Substitutions in an antibody Fv against a Crp/Fnr family regulator

The target was a Crp/Fnr family transcriptional regulator from Spirochaetaceae, possibly a single domain of the full protein. The site lay mostly on strands and loops. It combined a hydrophobic patch (isoleucines, leucines and aromatic residues) with an arginine, a histidine and several acidic side chains.

Target sequence: MSDLFTHLGEDFLERLGEGLPAREIPRGTILFVEGQEGDHFFCLLRGQVRLFRSTGDGREVTLHMVEAGDLFAEIVLFERDTYPASAVAVEDSLVRAIPRGRLLGLLAEAPLREEFIRNLVGKMRFLSQQLYVLATMDVRQRLARFLAVRFGQVPLITLDLNKQETAAAISVRPETLSRALASLKDQGLLRWSGKTITVDPRFWEDL

Starting Fv: VH: DVQLQESGPGLVKPSQSLSLTCTVTGYSITSGGEWNWIRQFPGNELEWMGYISPSGTATYNPSLKSRISITRDTSKNQFFLQLNPVTTEDTATYYCARLEFASLELDYWGQGTLVTVSA VL: DIKMTQSPSLMSASPGEKVTMTCSASSSVGSSYWYQQKPRSSPKPWIYLTSKLESGVPARFSGSGSGTSYSLTISSMEAEDAATYYCQQSDTNPMTFGAGTKLEIK

Predicted starting complex, target first:
């Protein structure tokens, strides 16, 4: 879930951080650890922060890469007094630590509360759509939808993407896409040669 | 364990420079936290003086403006206070302390060093 | 600058009495921090994030508050609690401390 808070307005973010010092966090610095007590969330002003959890065997699982302009760790506002994940600066970063009461105070103003709620609803709709895609569409359907939306349902497509980029765009591994392309070629439905895709009309039938 | 310890001269003459060292063990001053100087006057009032960040950037109390400098030596894991010039009003116990970033708590303090400014 | 005003400056309590001291901020802060100081010692972290007790702090201590109004409470005074208590804010530079409440045992 990247950039979930990038849709909040600049005025909202400026009021949220007003009067609070910017704090330097060098590359490699841990901002907080999973389970640590806290009542502040953060705005990333510059740099990049990685949110992660550790598994029982010591491996780290990245949950989110926070970009400049984003908020993070906001869960302490509403659910608990502890951070549910760890945060590390992956490059030299600048942050503001924002007390949870600052957001709650701003949410007392109806226009700002409505903006925040609209932002949350938008994120919920995005996540619901991604779950629908994962639950209902196989690789062929994802590829067909992607090509139809981007280029139209035409018999000949000139690409601006390579196979690796296309795999990423439809949320599959490159080898999964390669197997699907081989199968579609064998069926005479789709042929990818160089920068060109030739499409049989039957390829579009299940959209 | 994180430990901080102040050192430096206990007596300084007016118009001269006060220089103190904080030696940190158990945690690298470049790994996180903010590394603070705080003083306590004879009437027990506490004053935050400033800090140095893990990257070496200093932030100062505006009341001390051009008189204060906070620097560091990362190879010795030490940070320093310089206050110049001093007056008798700068007589105080000087502490170094770490601010823990997530909680914003001054969680480890040195034991303090008394500095007397007198002719 | 956010001024932290502590009240009272001096108080006494008998063993077993409930003790409450207050800290008022000149403008809203996110949390308060409390330090216990005994003679010839550095301030010792006592309460952080308004209400969280440092390790080793007896459960008879509690902290509360929000916005501009904060307090430290001892449910039942003990002799070892005699000390000076400072409140502090870390949200806005300069960080500022209250003038302290000196608590004595009767």

Nothing was measured at the bench, so every structure and outcome here is a computed prediction. Residues are numbered sequentially along each chain, without an antibody numbering scheme. Binder residues are marked VH or VL, and unmarked residues belong to the target. Each round was built on the best design so far, called the reference, which was initially the starting Fv.

1. The first round combined VH S53V, VH L104F and VL S90G. VH S53 had grazed E24, VH L104 had rested on H40 and A97, and VL S90 had made a backbone hydrogen bond to R23. In silico, the set looked like a downgrade. The valine packed on E24 and the phenylalanine also reached R23 and F42, but the glycine lost the hydrogen bond, which may have outweighed the extra packing.

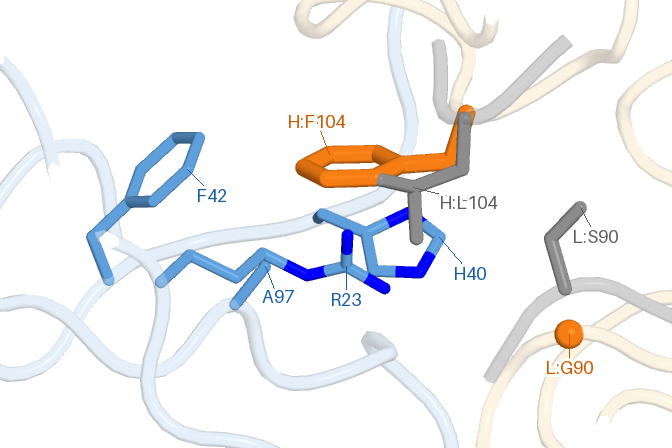
VH L104F and VL S90G beside R23, H40, F42 and A97, with old side chains gray, new ones orange and target residues blue. In every panel, a dashed line is a polar contact in that particular model; the discussion ignores those that don't recur across predictions.

2. VH E34Y replaced a CDR-H1 glutamate that had packed on R23 and formed a salt bridge with it. The predicted interaction was far weaker than the reference's. No reliable pose emerged, but the likely cause was the exchange of the arginine's charge partner for a bulky, neutral ring.

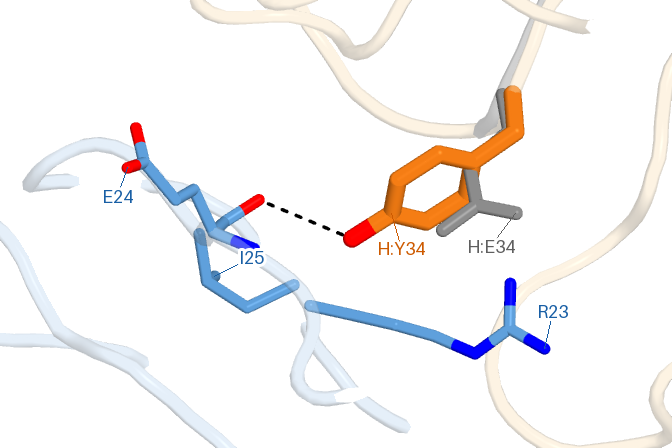
VH E34Y near R23, E24 and I25.

3. Arginine entered through VH L104R, VL S31R and VL K52R. The leucine had touched H40 and A97, the serine had hydrogen-bonded to D39, and the lysine had packed on E37 and paired with D81. The set was expected to weaken binding. The Fv docked differently, with VL R31 bonded to the I30 backbone, VL R52 against E24 and P26, and VH R104 just brushing Q36. Added positive charge apparently did not secure the acidic loops.

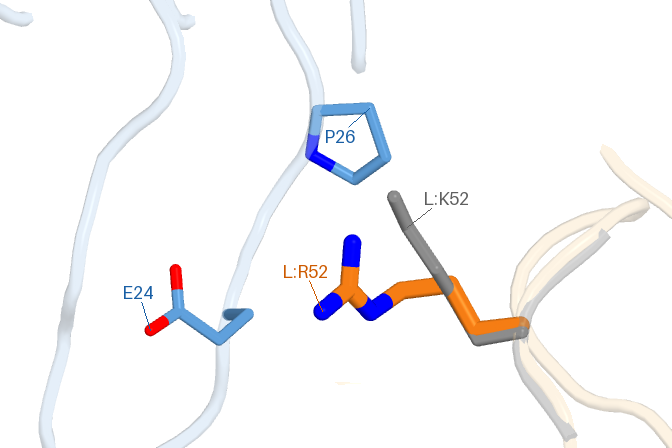
VL K52R with E24 and P26, the reference superimposed on the variant's pose.

4. VH S53F, VL K52Q and VL D91E altered the light touch on E24, the salt bridge to D81 and a hydrogen bond to H40, respectively. The complex was predicted to be weaker. The pose shifted, placing VH F53 on I25, T29 and L31, while VL Q52 had no stable partner and VL E91 only skimmed A22, R23 and E24. Losing those polar anchors may have let the Fv slide.

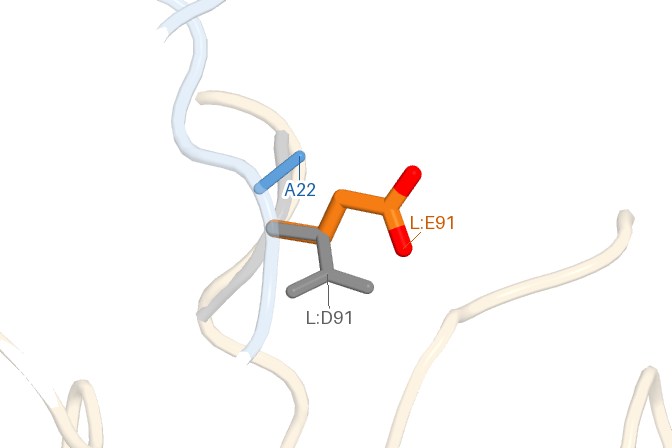
VL D91E near A22, the reference superimposed on the variant's pose.

5. Next came VH E34I, VH F101L and VL G30P. The glutamate had paired with R23, and the glycine had grazed D39 and P99. VH F101, in CDR-H3, had lain against R23 and the hydrophobic patch of I25, L31, F42 and V95. The modelled hold on the target loosened greatly. There was no trustworthy pose to inspect, although removing the acid at VH 34 had been enough to cause similar damage in round 2.

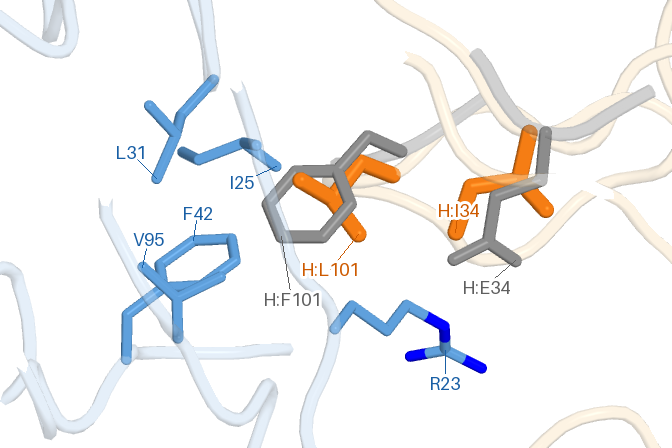
VH F101L and VH E34I with R23, I25, L31, F42 and V95.

6. VL S31Y changed the CDR-L1 serine that had hydrogen-bonded to D39. Predicted binding went down. The tyrosine bonded to the backbones of D39 and R100 and packed on D39, H40 and P99, while VH A102 gained a backbone bond to H40. However, VL L49 came off E37. The ring may have displaced its neighbors, but the contacts did not clearly explain the loss.

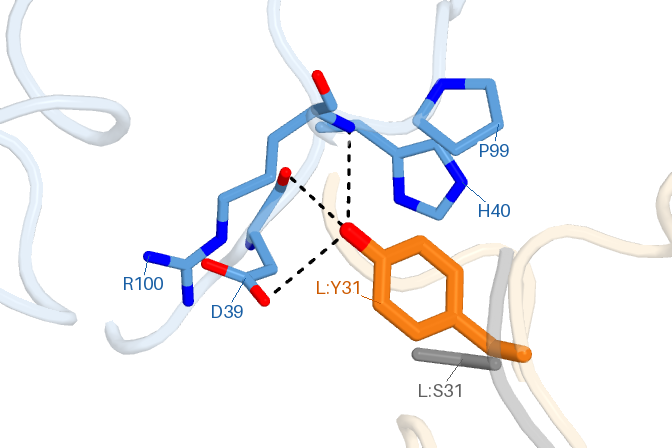
VL S31Y with D39, H40, P99 and R100.

7. VH E34D and VH E100D shortened the acids that had engaged R23 and Q36, while VH F101W enlarged the ring on the hydrophobic patch. Computationally, this was a large step down. VH D34 kept the salt bridge, but VH D100 hardly reached Q36, the tryptophan packed only on R23 and I25, and VH T57 let go of E24. The indole probably fitted the patch poorly, though its share of the loss was not isolated here.

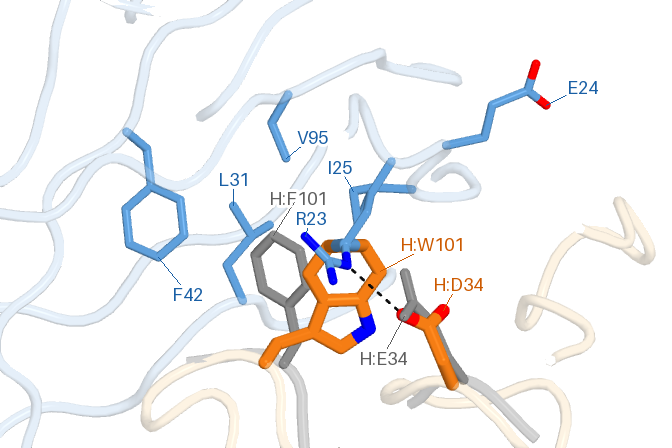
VH F101W and VH E34D with R23, E24, I25, L31, F42 and V95.

8. VH E100D, VH F101Y and VH L104R all fell in CDR-H3, where the old residues had touched Q36, the hydrophobic patch, and H40 and A97, respectively. The modelled interaction lost a great deal of strength. No dependable pose was found. A charged arginine may have suited the leucine's snug position badly, but no one substitution could be blamed.

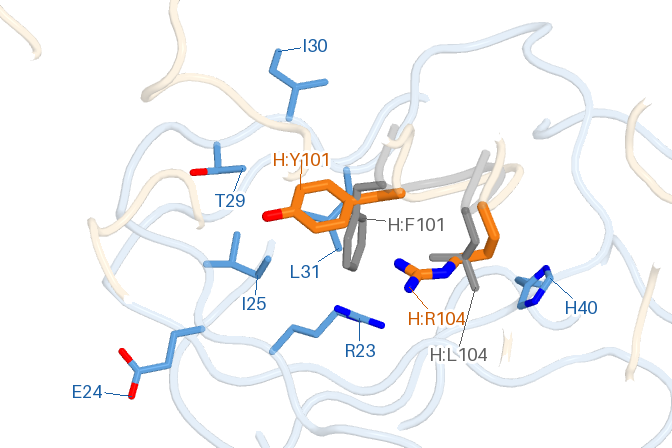
VH F101Y and VH L104R near R23, I25, L31 and H40.

9. VH S53Y changed only the CDR-H2 serine that had grazed E24. It was expected to improve binding, and the variant became the reference. The tyrosine packed along R23 and E24 and hydrogen-bonded to the A22 backbone. VH L104 also gained R23, although VH E100 lost its bond to Q36. The ring probably filled spare room while its hydroxyl fixed it in place, a bond unavailable to the valine and phenylalanine tried earlier in combinations.

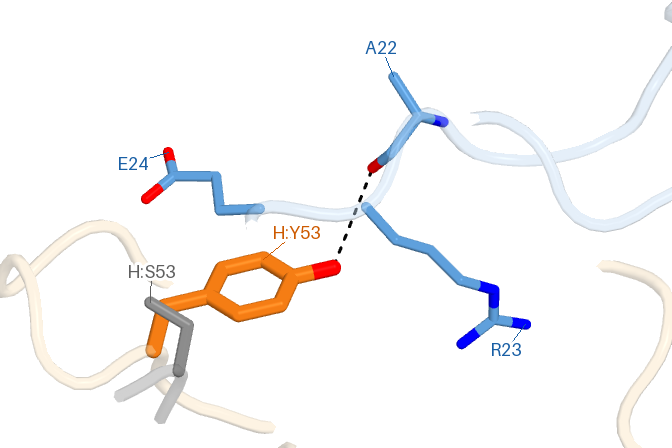
VH S53Y with A22, R23 and E24.

10. VH T57H, VL S31K and VL K52H replaced the residues that had bonded to E24, D39 and D81, respectively. The complex was predicted to be much weaker. VH H57 and VL K31 still packed on their partners but made no hydrogen bonds, and VL H52 bonded to E37 while giving up the D81 salt bridge. Mere proximity to these acids seemed a poor substitute for well-placed polar bonds.

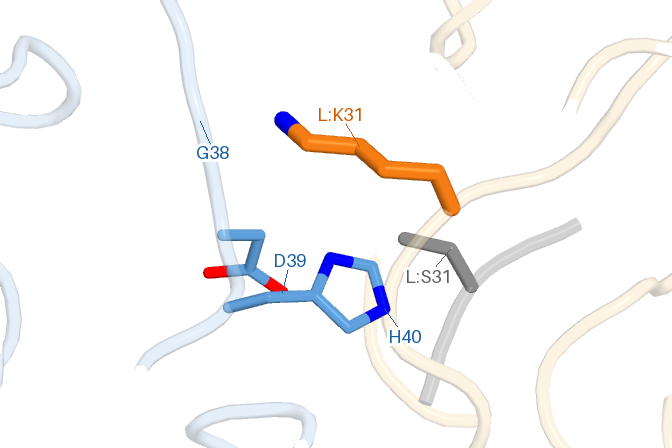
VL S31K with G38, D39 and H40.

11. VL T92F replaced a CDR-L3 threonine that had only skimmed G19, L20 and P21. The predicted hold tightened, and this design, still carrying VH Y53, became the reference. The phenylalanine packed on G19 and L20. A glycine leaves the backbone exposed, which plausibly gave the ring a flat surface to cover without disturbing other contacts.

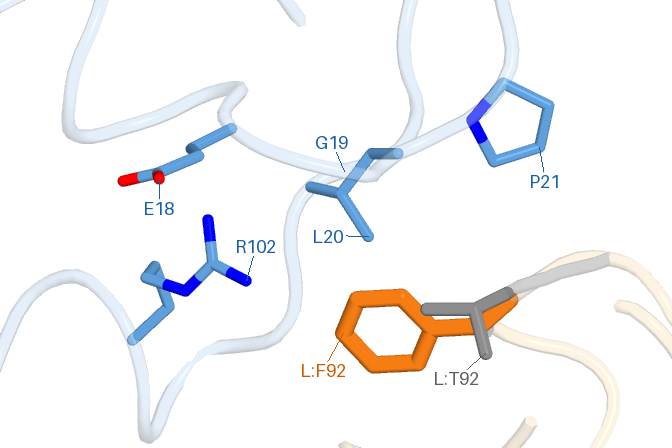
VL T92F with E18, G19, L20, P21 and R102.

12. VH E34D was paired with VL L49S and VL K52R. The glutamate had bridged to R23, the leucine had packed on E37, and the lysine had touched E37 and bridged to D81. Computed binding fell sharply. Both salt bridges survived and VL S49 bonded to D39, but the packing on E37 disappeared. VH A102 left F32 for Y83, and VH L104 and VL S90 both lost R23. Keeping the charges was apparently not enough to preserve the surrounding fit.

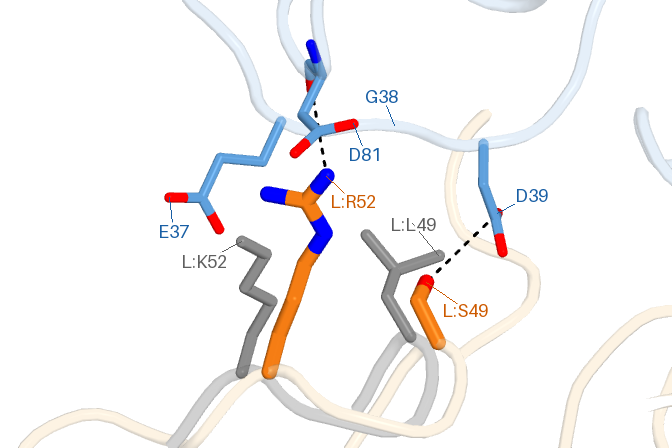
VL K52R and VL L49S with E37, G38, D39 and D81.

13. This round made VH S31Y, VL D91A and VL F92Y. The serine's backbone had bonded to T29, the aspartate had bonded to H40, and the phenylalanine had covered G19 and L20. In silico, the variant looked like a poorer binder. VL Y92 kept that packing and added a hydrogen bond to R102, but the bonds to T29 and H40 were gone. Those losses may have masked any benefit of the new hydroxyl.

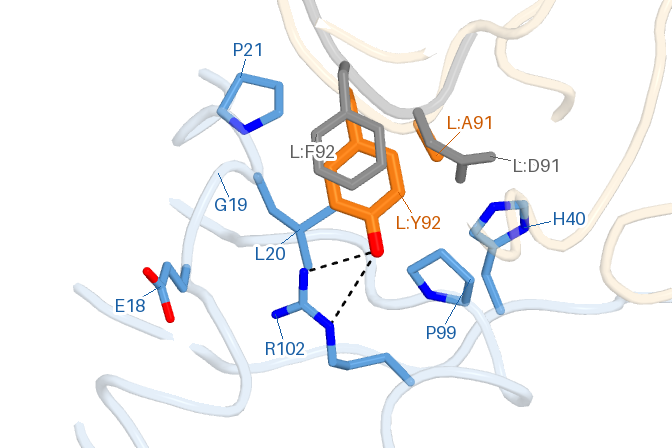
VL F92Y and VL D91A with G19, L20, H40, P99 and R102.

14. VH F101W was tested alone, replacing the phenylalanine on R23, I25, L31, F42 and V95. The predicted interaction dropped far below the reference's. The tryptophan kept these partners except L31, but VH S31 lost T29, VH A102 lost F32 and VL L49 lost E37. Such scattered losses suggested that the larger ring propped the interface open, consistent with round 7.

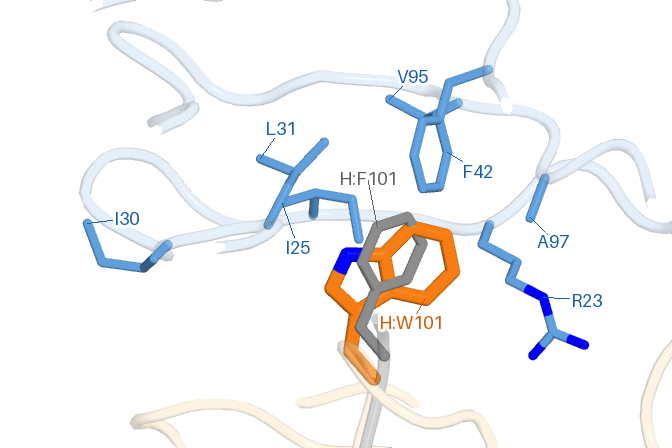
VH F101W with R23, I25, L31, F42 and V95.

15. VH L99F, VL L49Y and VL S90A changed a leucine that had grazed R23, a leucine on E37, and the serine whose backbone had bonded to R23. They were expected to weaken binding. VH F99 packed on R23, VL Y49 moved to G38, and VL A90 kept the backbone bond. Elsewhere, VH S31 lost T29, VH A102 lost F32 and VH L104 lost R23, perhaps because the added bulk crowded the interface.

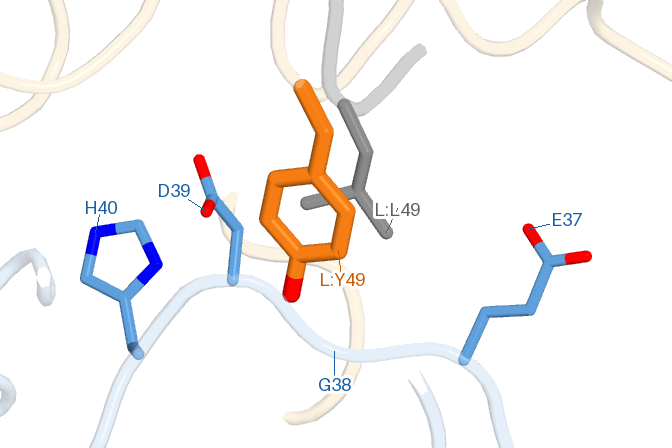
VL L49Y with E37, G38, D39 and H40.

16. VH F101Y was combined with VH A102P and VL S31P. The phenylalanine had occupied the hydrophobic patch, the alanine had touched F32, and the serine had bonded to D39. The complex was predicted to be stronger, and the variant became the reference. VH Y101 kept R23, I25 and L31 but left F42 and V95, while VH P102 packed on F32, Q36, F42 and Y83. VL P31 lay against D39 and H40, and VH E100 regained its bond to Q36. The prolines may have stiffened their loops while adding compact packing, but none of the substitutions could be credited alone.

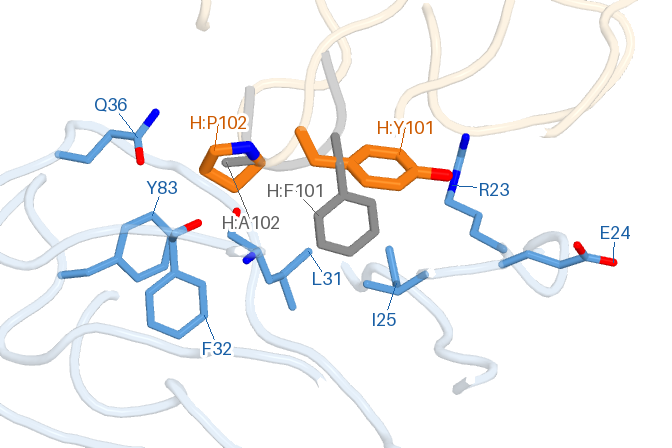
VH F101Y and VH A102P with R23, I25, L31, F32, Q36 and Y83.

The round 16 design was the best overall, carrying VH S53Y, VH F101Y, VH A102P, VL S31P and VL T92F. It was predicted to bind far better than the starting Fv, with a confidently modelled interface.

Final Fv: VH: DVQLQESGPGLVKPSQSLSLTCTVTGYSITSGGEWNWIRQFPGNELEWMGYIYPSGTATYNPSLKSRISITRDTSKNQFFLQLNPVTTEDTATYYCARLEYPSLELDYWGQGTLVTVSA VL: DIKMTQSPSLMSASPGEKVTMTCSASSSVGPSYWYQQKPRSSPKPWIYLTSKLESGVPARFSGSGSGTSYSLTISSMEAEDAATYYCQQSDFNPMTFGAGTKLEIK

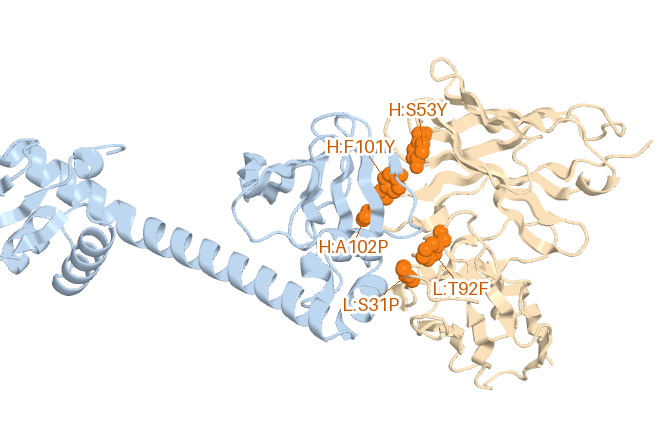
The final complex, with the target pale blue, the binder pale orange and the substituted side chains as orange spheres.

The predictions favored an interface built around R23, with glutamate at VH 34 as its charge partner, tyrosine at VH 53 alongside it, leucine at VH 104 and a backbone bond from VL S90. The hydrophobic patch suited phenylalanine or tyrosine at VH 101, with tyrosine succeeding in the company of prolines at VH 102 and VL 31. At the edge, phenylalanine at VL 92 usefully covered G19 and L20. The best design also retained VH S55 and VH T57 on E24, VL L49 on E37, VL K52 on D81 and VL D91 on H40, although the evidence for keeping these was indirect.

The clearest things to avoid, by the same predictions, were tryptophan at VH 101, tyrosine at VL 31 and loss of the acid at VH 34. Aspartate at VH 34 and added basic residues also fared poorly, but were tried only in combinations. Larger side chains were favored where they filled a lightly touched spot and left the surrounding fit largely intact.